# Mutating a minibinder against a Bacillota DUF2508 family protein

Target, a DUF2508 family protein from Bacillota: MSKSLAERFWEIAGRLLDDEDEESLSDLEEETKEELAAKVKSAKNEWLGAISYFNQAVEPELVDHAIISLQAAERKYMYWLKRLKSHAQSEQSAQS

Starting design, an 80-residue minibinder: QSLEQAEKQAAQIIKKAKHVIKKVKQMPENFRLQETILERILPQVEEARKALRAFGVENEELDELIEELKELIRKAKAKQ

Predicted structure:
């Protein structure tokens, strides 16, 4: 295993976001999946915003805040990815 | 005037980079976060050096910080 657990997690996130094409076949049936995907996308946008904040921060106290914000945003993103992955596995098992 | 701005930018980024390195050394188990913040600060230090070099000014402290940041990034990647 040459990749860390975190690197694998981020790679899975990238694939899930790439599949955000619209689905029109069963809107009501996919509400929970769509809600989880929206949370993941929002958390990723927050993480990207925290990076931009870090890039702009100069004062030590702001740099410290930016680092904490990055850590928090990463944990939130991982949380919603875990929820989405668990939902996808549950859905896959029910259909097989 | 522009040189004066480049020198002020260098002083600010040296301070920021030293602070970031200090914080990285205080988080020995979070190698992913270390890599993320180190990869964001390195280009800022490199831009400050480039700005001074446009005026023919070398800054040993910037050179040393760039080398240290690259080494820390390599170590963080290796420990993941």
């Amino acid at each position: 295993m040459s990749k860390s657990l975190a690197e694998r997690f981020w790679e899975i996130a990238g694939r899930l976001l790439d599949d955000e094409d619209e689905e029109s076949l069963s809107d009501l049936e996919e509400e929970t999946k769509e809600e989880l995907a929206a949370k993941v996308k929002s958390a990723k946008n927050e993480w990207l915003g925290a990076i931009s904040y870090f890039n702009q921060a100069v004062e030590p106290e702001l740099v410290d805040h930016a680092i904490i914000s990055l850590q928090a945003a990463e944990r939130k993103y991982m949380y919603w990815l875990k929820r989405l992955k668990s939902h996808a596995q549950s859905e896959q098992s029910a259909q097989s | 005037q522009s040189l004066e701005q480049a020198e002020k930018q260098a002083a600010q980024i040296i301070k920021k980079a030293k602070h970031v390195i200090k914080k990285v050394k205080q988080m020995p188990e979070n190698f992913r976060l270390q890599e993320t913040i180190l990869e964001r600060i390195l280009p800022q230090v490199e831009e400050a050096r480039k700005a001074l070099r446009a005026f023919g000014v070398e800054n040993e402290e910037l050179d040393e910080l760039i080398e240290e940041l690259k080494e820390l990034i390599r170590k963080a990647k290796a420990k993941q």

The site is a mostly helical surface where the target's nonpolar Ile51, Phe54, Pro60, Val63 and Ile67 lie among polar Asn55 and Gln71 and acidic Asp64 and Glu74. From binder helix 1, Lys16 hydrogen-bonds to the target backbone, Val20 rests on Phe54, and His19 and Lys23 engage Asp64. From binder helix 2, Arg32 pairs with Glu74, Leu33 meets Gln71, Ile37 and Arg40 lie against Phe54, and Gln44 hydrogen-bonds to Asn55.

All structures and binding outcomes here are predicted, not measured. Each variant is built on the working design, the best so far, which at first is the starting sequence.

## p.His19Arg + p.Leu33Val

Computed p.His19Arg + p.Leu33Val against the working design: strongly negative for binding. Binder Arg19 forms a salt bridge with target Asp64 and stays on Pro60, but gives up histidine's contact with Val63. Binder Val33 still meets target Gln71. The pose shifts, and binder Arg32 and Ile37 lose their packing on target Glu74 and Ile67, respectively. A new charge pair apparently cannot make up for the disturbed fit.

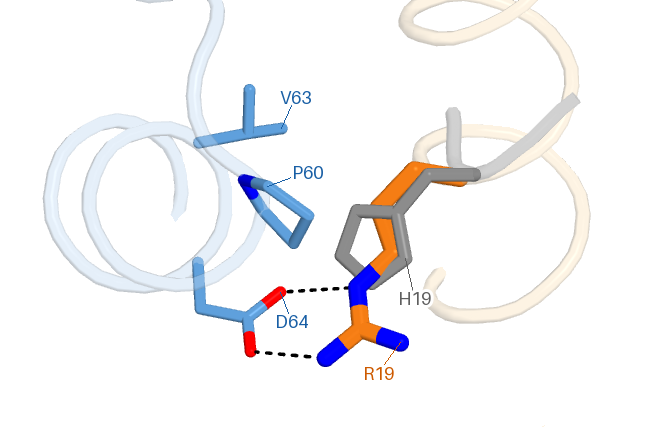
Close-up of p.His19Arg, with the old side chain gray, the new one orange, and target Pro60, Val63 and Asp64 blue. These views use one predicted model apiece and draw its polar contacts as dashes; only those that persist from model to model count as bonds in the text.

## p.Met27Ile + p.Gln80Thr

Predicted binding change for p.Met27Ile + p.Gln80Thr: a decrease. In a binder loop, Met27 grazes target Ile67, whereas the shorter, branched isoleucine finds no lasting contact. Binder position 80 stays off the interface with either residue. Binder Arg32 also stops packing against target Glu74, but these small changes explain the result only weakly.

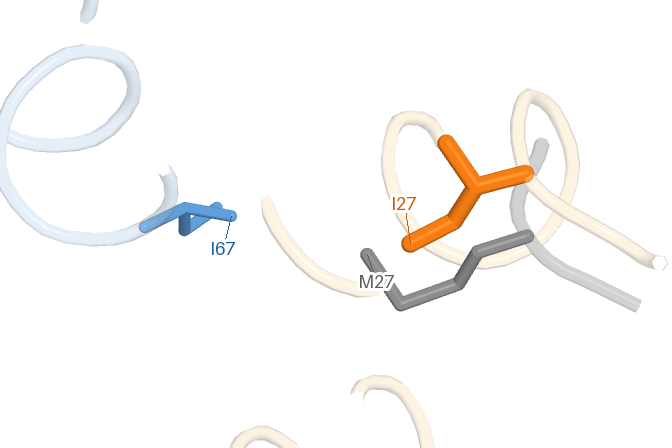
The p.Met27Ile mutation beside target Ile67.

## p.Lys16Gln + p.Asn30Leu

Logged p.Lys16Gln + p.Asn30Leu. Predicted affinity: much worse. In the working design, binder Lys16 donates hydrogen bonds to the backbone of target Phe54, Asn55 and Ala57, while binder loop residue Asn30 only brushes Gln71. The variant has no reliable placement, so its contacts cannot be read. Shorter, neutral glutamine may be a poor substitute for a positive charge among backbone carbonyls.

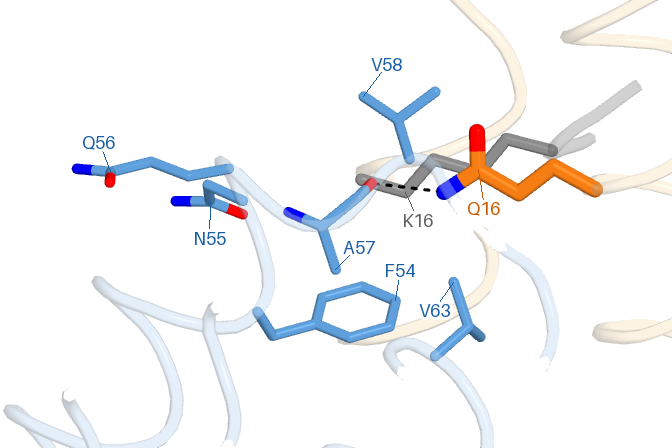
The p.Lys16Gln mutation with target Phe54 through Val58 and Val63.

## p.Lys16Arg + p.Asn30Leu

Computed against the working design, p.Lys16Arg + p.Asn30Leu is about flat for binding. Binder Arg16 keeps the packing and backbone hydrogen bond at target Ala57, and Leu30 brushes target Gln71 as asparagine does. This variant differs from the previous one only at position 16, which ties that collapse to glutamine and suggests a need for length and positive charge. The working design keeps Lys16 and Asn30.

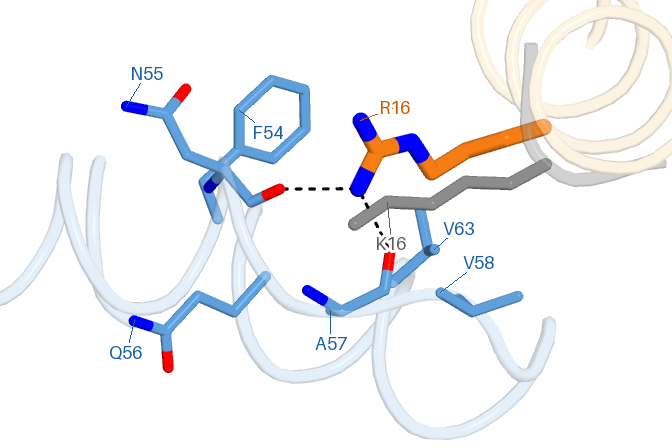
The p.Lys16Arg mutation with target Phe54 through Val58 and Val63.

## p.Asn30Gln + p.Gln44Asp

Predicted binding change for p.Asn30Gln + p.Gln44Asp: essentially none. The longer amide of binder Gln30 reaches target Gln71 with a hydrogen bond, while Asp44 on helix 2 loses the bond to target Asn55. The gain and loss may cancel, or both bonds may matter little. Neither mutation is kept.

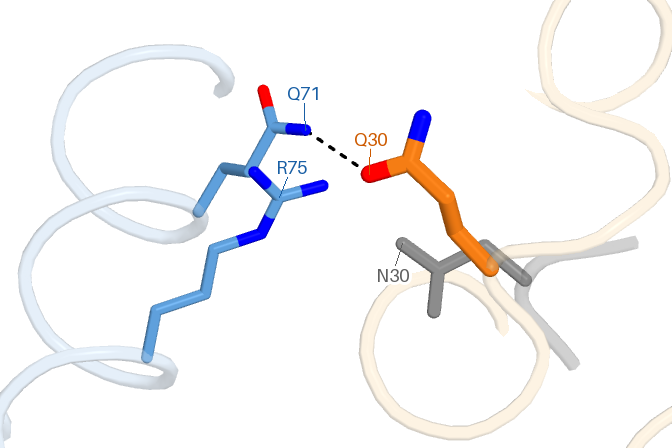
The p.Asn30Gln mutation near target Gln71 and Arg75.

## p.Arg32His + p.Ile41Phe

Logged p.Arg32His + p.Ile41Phe. Expected affinity: worsened. Binder His32 offers target Glu74 a hydrogen bond in place of arginine's salt bridge and packing. Binder Phe41 settles on target Phe54, which isoleucine hardly reaches; that ring also gains contact with binder Lys16 but loses Arg40. The cost could come from either the lost charge pair or this rearrangement.

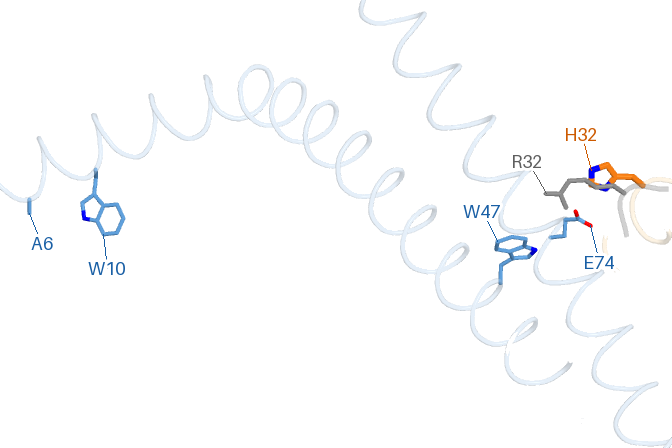
The p.Arg32His mutation with target Ala6, Trp10, Trp47 and Glu74.

## p.Val20Phe + p.Leu33Ser

Computed p.Val20Phe + p.Leu33Ser against the working design: strongly negative for binding. Binder Val20 ordinarily sits against target Phe54, and Leu33 against target Gln71, but the variant yields no trustworthy pose. Phenylalanine may crowd helix 1 away from the target, and serine may strip useful nonpolar surface from helix 2. Their effects cannot be separated.

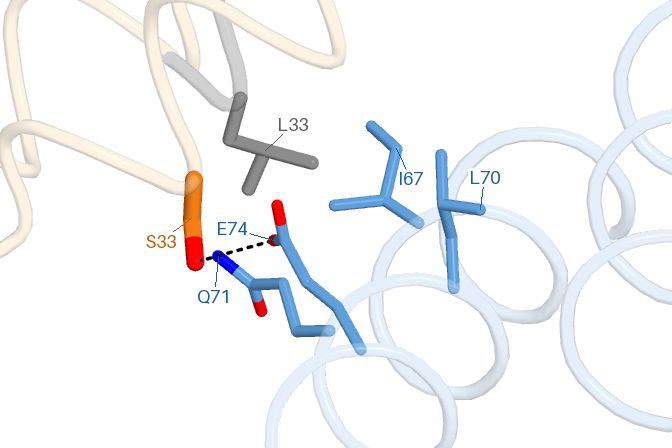
The p.Leu33Ser mutation with target Ile67, Leu70, Gln71 and Glu74.

## p.Lys15Trp + p.Arg32Ile

Modelled binding change for p.Lys15Trp + p.Arg32Ile: little or none. On helix 1, Lys15 has no stable partner, while tryptophan lies against target Glu59 and Pro60. Binder His19 loses Pro60, and Lys16 gains target Phe54. Binder Ile32 cannot form the salt bridge and only skims target Glu74. New packing may offset that loss, or the bridge may be dispensable. The working design stands.

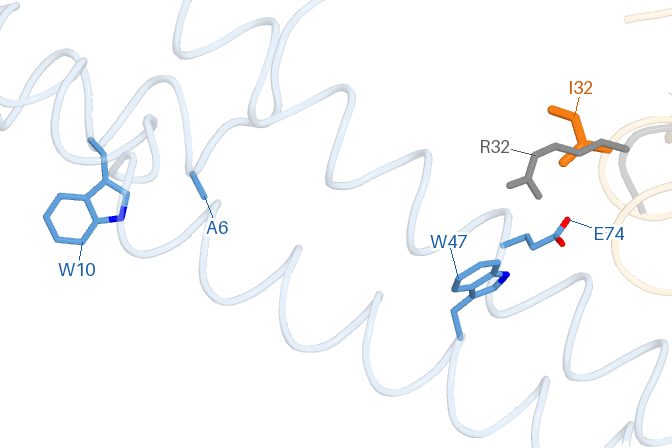
The p.Arg32Ile mutation with target Ala6, Trp10, Trp47 and Glu74.

## p.Ile37Phe + p.Gln44His

Logged p.Ile37Phe + p.Gln44His. Predicted affinity: sharply reduced. Binder Phe37 retains target Phe54 and Ile67 and extends to Leu70 and Gln71, while binder His44 trades the hydrogen bond to Asn55 for a faint touch. The contacts do not explain so large a drop. Since losing that bond was tolerated earlier, an oversized ring in the middle of the interface is a plausible, unproven cause.

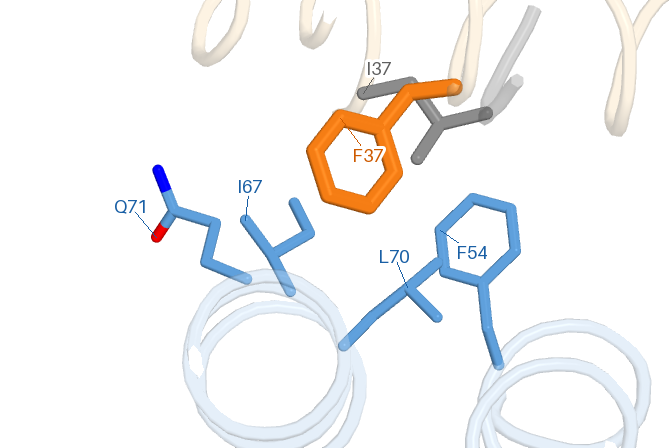
The p.Ile37Phe mutation with target Phe54, Ile67, Leu70 and Gln71.

## p.Arg40Leu + p.Ile41Trp

Computed against the working design, p.Arg40Leu + p.Ile41Trp is strongly negative for binding. Binder Leu40 keeps target Ile51 but exchanges Phe54 for Leu70, and binder Trp41 presses on Phe54. The pose moves: binder Lys16 and Gln44 gain packing on target Phe54 and Asn55, while Arg32 loses its packing on Glu74. The bulky indole may push helix 2 out of place, though leucine could share responsibility.

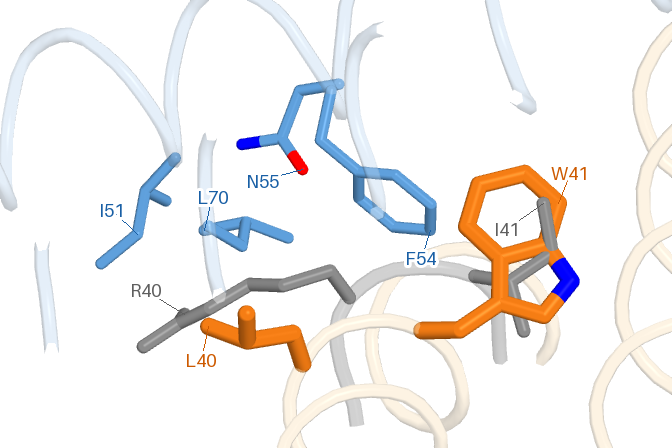
The p.Arg40Leu + p.Ile41Trp pair with target Ile51, Phe54, Asn55 and Leu70.

## p.Lys15Gly + p.His19Asp

Predicted binding change for p.Lys15Gly + p.His19Asp: a large decrease. No dependable pose emerges. Binder His19 normally covers target Pro60 and Val63 and hydrogen-bonds to Asp64, so aspartate would bring like charges together. Binder Lys15 has no lasting contact to lose, but glycine could weaken helix 1.

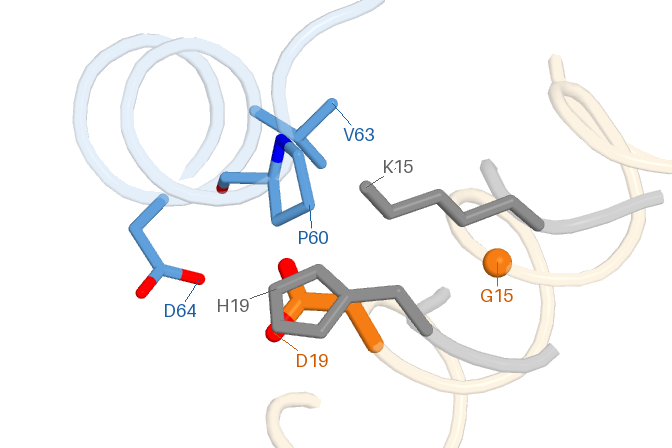
The p.Lys15Gly + p.His19Asp pair with target Pro60, Val63 and Asp64.

## p.Asn30Thr + p.Arg32Leu

Logged p.Asn30Thr + p.Arg32Leu. Modelled affinity: worsened. Binder Thr30 loses the light touch on target Gln71, and Leu32 replaces the salt bridge with glancing contacts on target Glu74 and Met78. Unlike the Ile32 variant, this one adds no firm packing elsewhere, which may be why it fares worse.

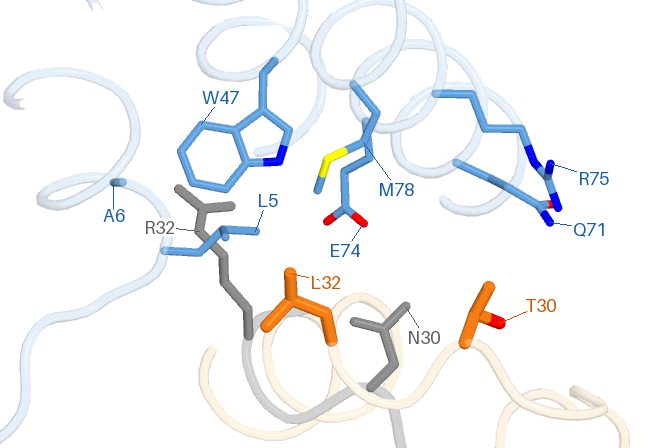
The p.Asn30Thr + p.Arg32Leu pair with target residues including Gln71, Glu74 and Met78.

## p.Arg40Asn + p.Gln44Asn

Computed p.Arg40Asn + p.Gln44Asn against the working design: positive for binding. Binder Asn40 stays on target Phe54 but lets go of Ile51, and binder Asn44 only grazes Asn55. Binder Lys16 gains packing on Phe54, but it does so in unimproved variants too, so the contacts give no clear explanation. Shorter polar side chains may let helix 2 sit more comfortably. Both mutations enter the working design, with the credit undivided.

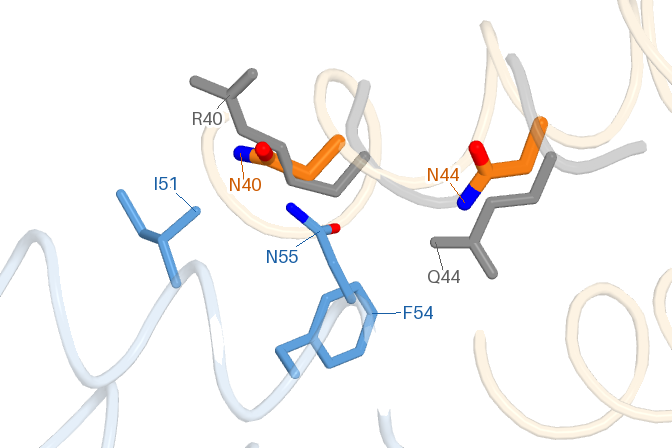
The p.Arg40Asn + p.Gln44Asn pair with target Ile51, Phe54 and Asn55.

## p.His19Phe + p.Lys23Arg

Expected binding change for p.His19Phe + p.Lys23Arg: essentially none. Binder Phe19 covers target Pro60 and Val63 and leans on Asp64 without histidine's hydrogen bond. Binder Arg23 preserves the salt bridge to Asp64 and the packing on target Ile67, and binder Lys15 now reaches Pro60. A ring at 19 and a positive charge at 23 seem sufficient, but neither mutation is carried forward.

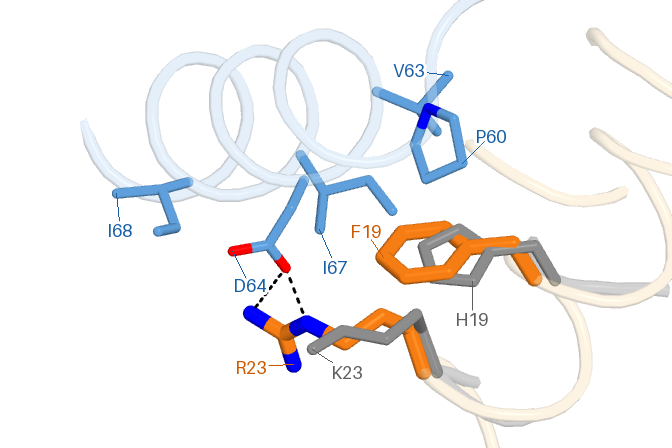
The p.His19Phe + p.Lys23Arg pair with target Pro60, Val63, Asp64, Ile67 and Ile68.

## p.Asn30Tyr + p.Thr36Ile

Logged p.Asn30Tyr + p.Thr36Ile. Predicted affinity: lower. Binder Tyr30 merely skims target Gln71 and Arg75. On helix 2, Thr36 lightly touches target Trp47, Ile51, Leu70 and Glu74, whereas isoleucine packs against Trp47 alone. Removing a hydroxyl near Glu74 may be costly, as may placing a large ring in the binder loop.

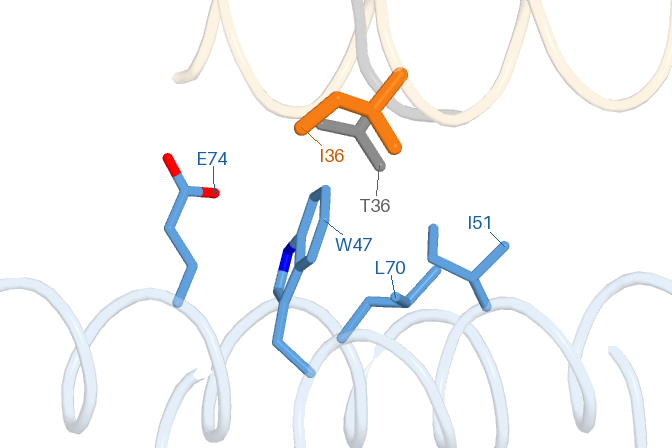
The p.Thr36Ile mutation with target Trp47, Ile51, Leu70 and Glu74.

## p.Met27Leu + p.Asn40Tyr

Computed against the working design, p.Met27Leu + p.Asn40Tyr is strongly negative for binding. Binder Leu27 loses methionine's slight contact with target Ile67. Binder Tyr40 adds target Ile51 to its contact with Phe54, and the pose shifts. A rigid ring may fit poorly where flexible arginine and small asparagine are accommodated, although the earlier variant lacking Met27 also falls behind.

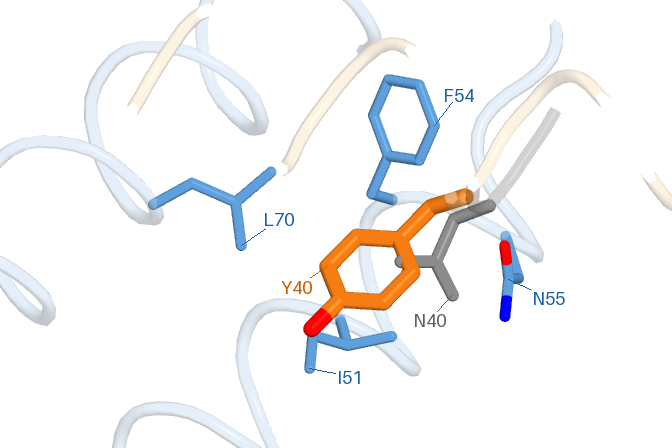
The p.Asn40Tyr mutation with target Ile51, Phe54, Asn55 and Leu70.

## p.Ile37Leu + p.Glu67Val

Predicted binding change for p.Ile37Leu + p.Glu67Val: an increase. Binder Leu37 meets target Phe54 and Ile67 just as isoleucine does. The binder's own position 67, on helix 3, has no steady contact before or after, and binder Arg32 loses its salt bridge with target Glu74. The contacts leave the gain unexplained: leucine's shape or helix preference may help, or valine may act indirectly. Both mutations are kept.

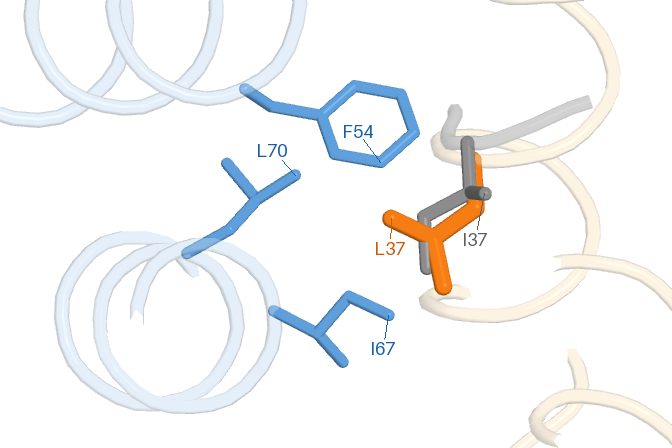
The p.Ile37Leu mutation with target Phe54, Ile67 and Leu70.

## Final design: p.Ile37Leu + p.Arg40Asn + p.Gln44Asn + p.Glu67Val

The best design overall has a confidently modelled interface and is predicted to bind better than the start.

Its sequence: QSLEQAEKQAAQIIKKAKHVIKKVKQMPENFRLQETLLENILPNVEEARKALRAFGVENEELDELIVELKELIRKAKAKQ

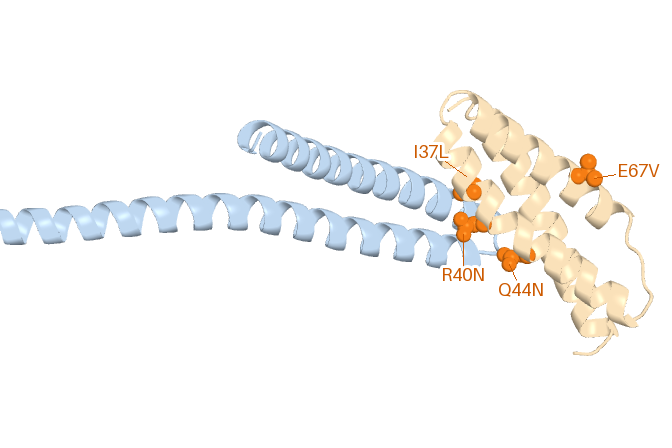
The whole final complex, with the target pale blue, the binder pale orange, and side chains that differ from the start as orange spheres.

## What this target wants from a binder

The predictions favor moderately sized side chains around target Phe54 and Ile67. Binder Val20, Leu37 and Asn40 gather on Phe54, and Leu37 also reaches Ile67. Aliphatic residues suit positions 20 and 37, and asparagines at 40 and 44 do well as a pair.

On helix 1, they favor a long, positive residue at 16 for the target backbone around Ala57, a ring at 19 over target Pro60 and Val63, and lysine or arginine at 23 opposite target Asp64. On helix 2, the final design places Leu33 against target Leu70 and Gln71, while Thr36 rests on Leu70 and hydrogen-bonds to target Glu74. Binder Arg32 ends up on target Met78, so its salt bridge appears optional, although no variant replacing it comes out ahead.

The predictions disfavor glutamine at binder position 16. They also disfavor variants with aromatics at 20, 37, 40 or 41, aspartate or arginine at 19, smaller residues at 33, isoleucine at 36, or a replacement for Met27, though each of these is seen only alongside another mutation. Added bulk often makes new contacts while predicted binding falls, so the better prospect is a modest change that leaves both helices seated on the target.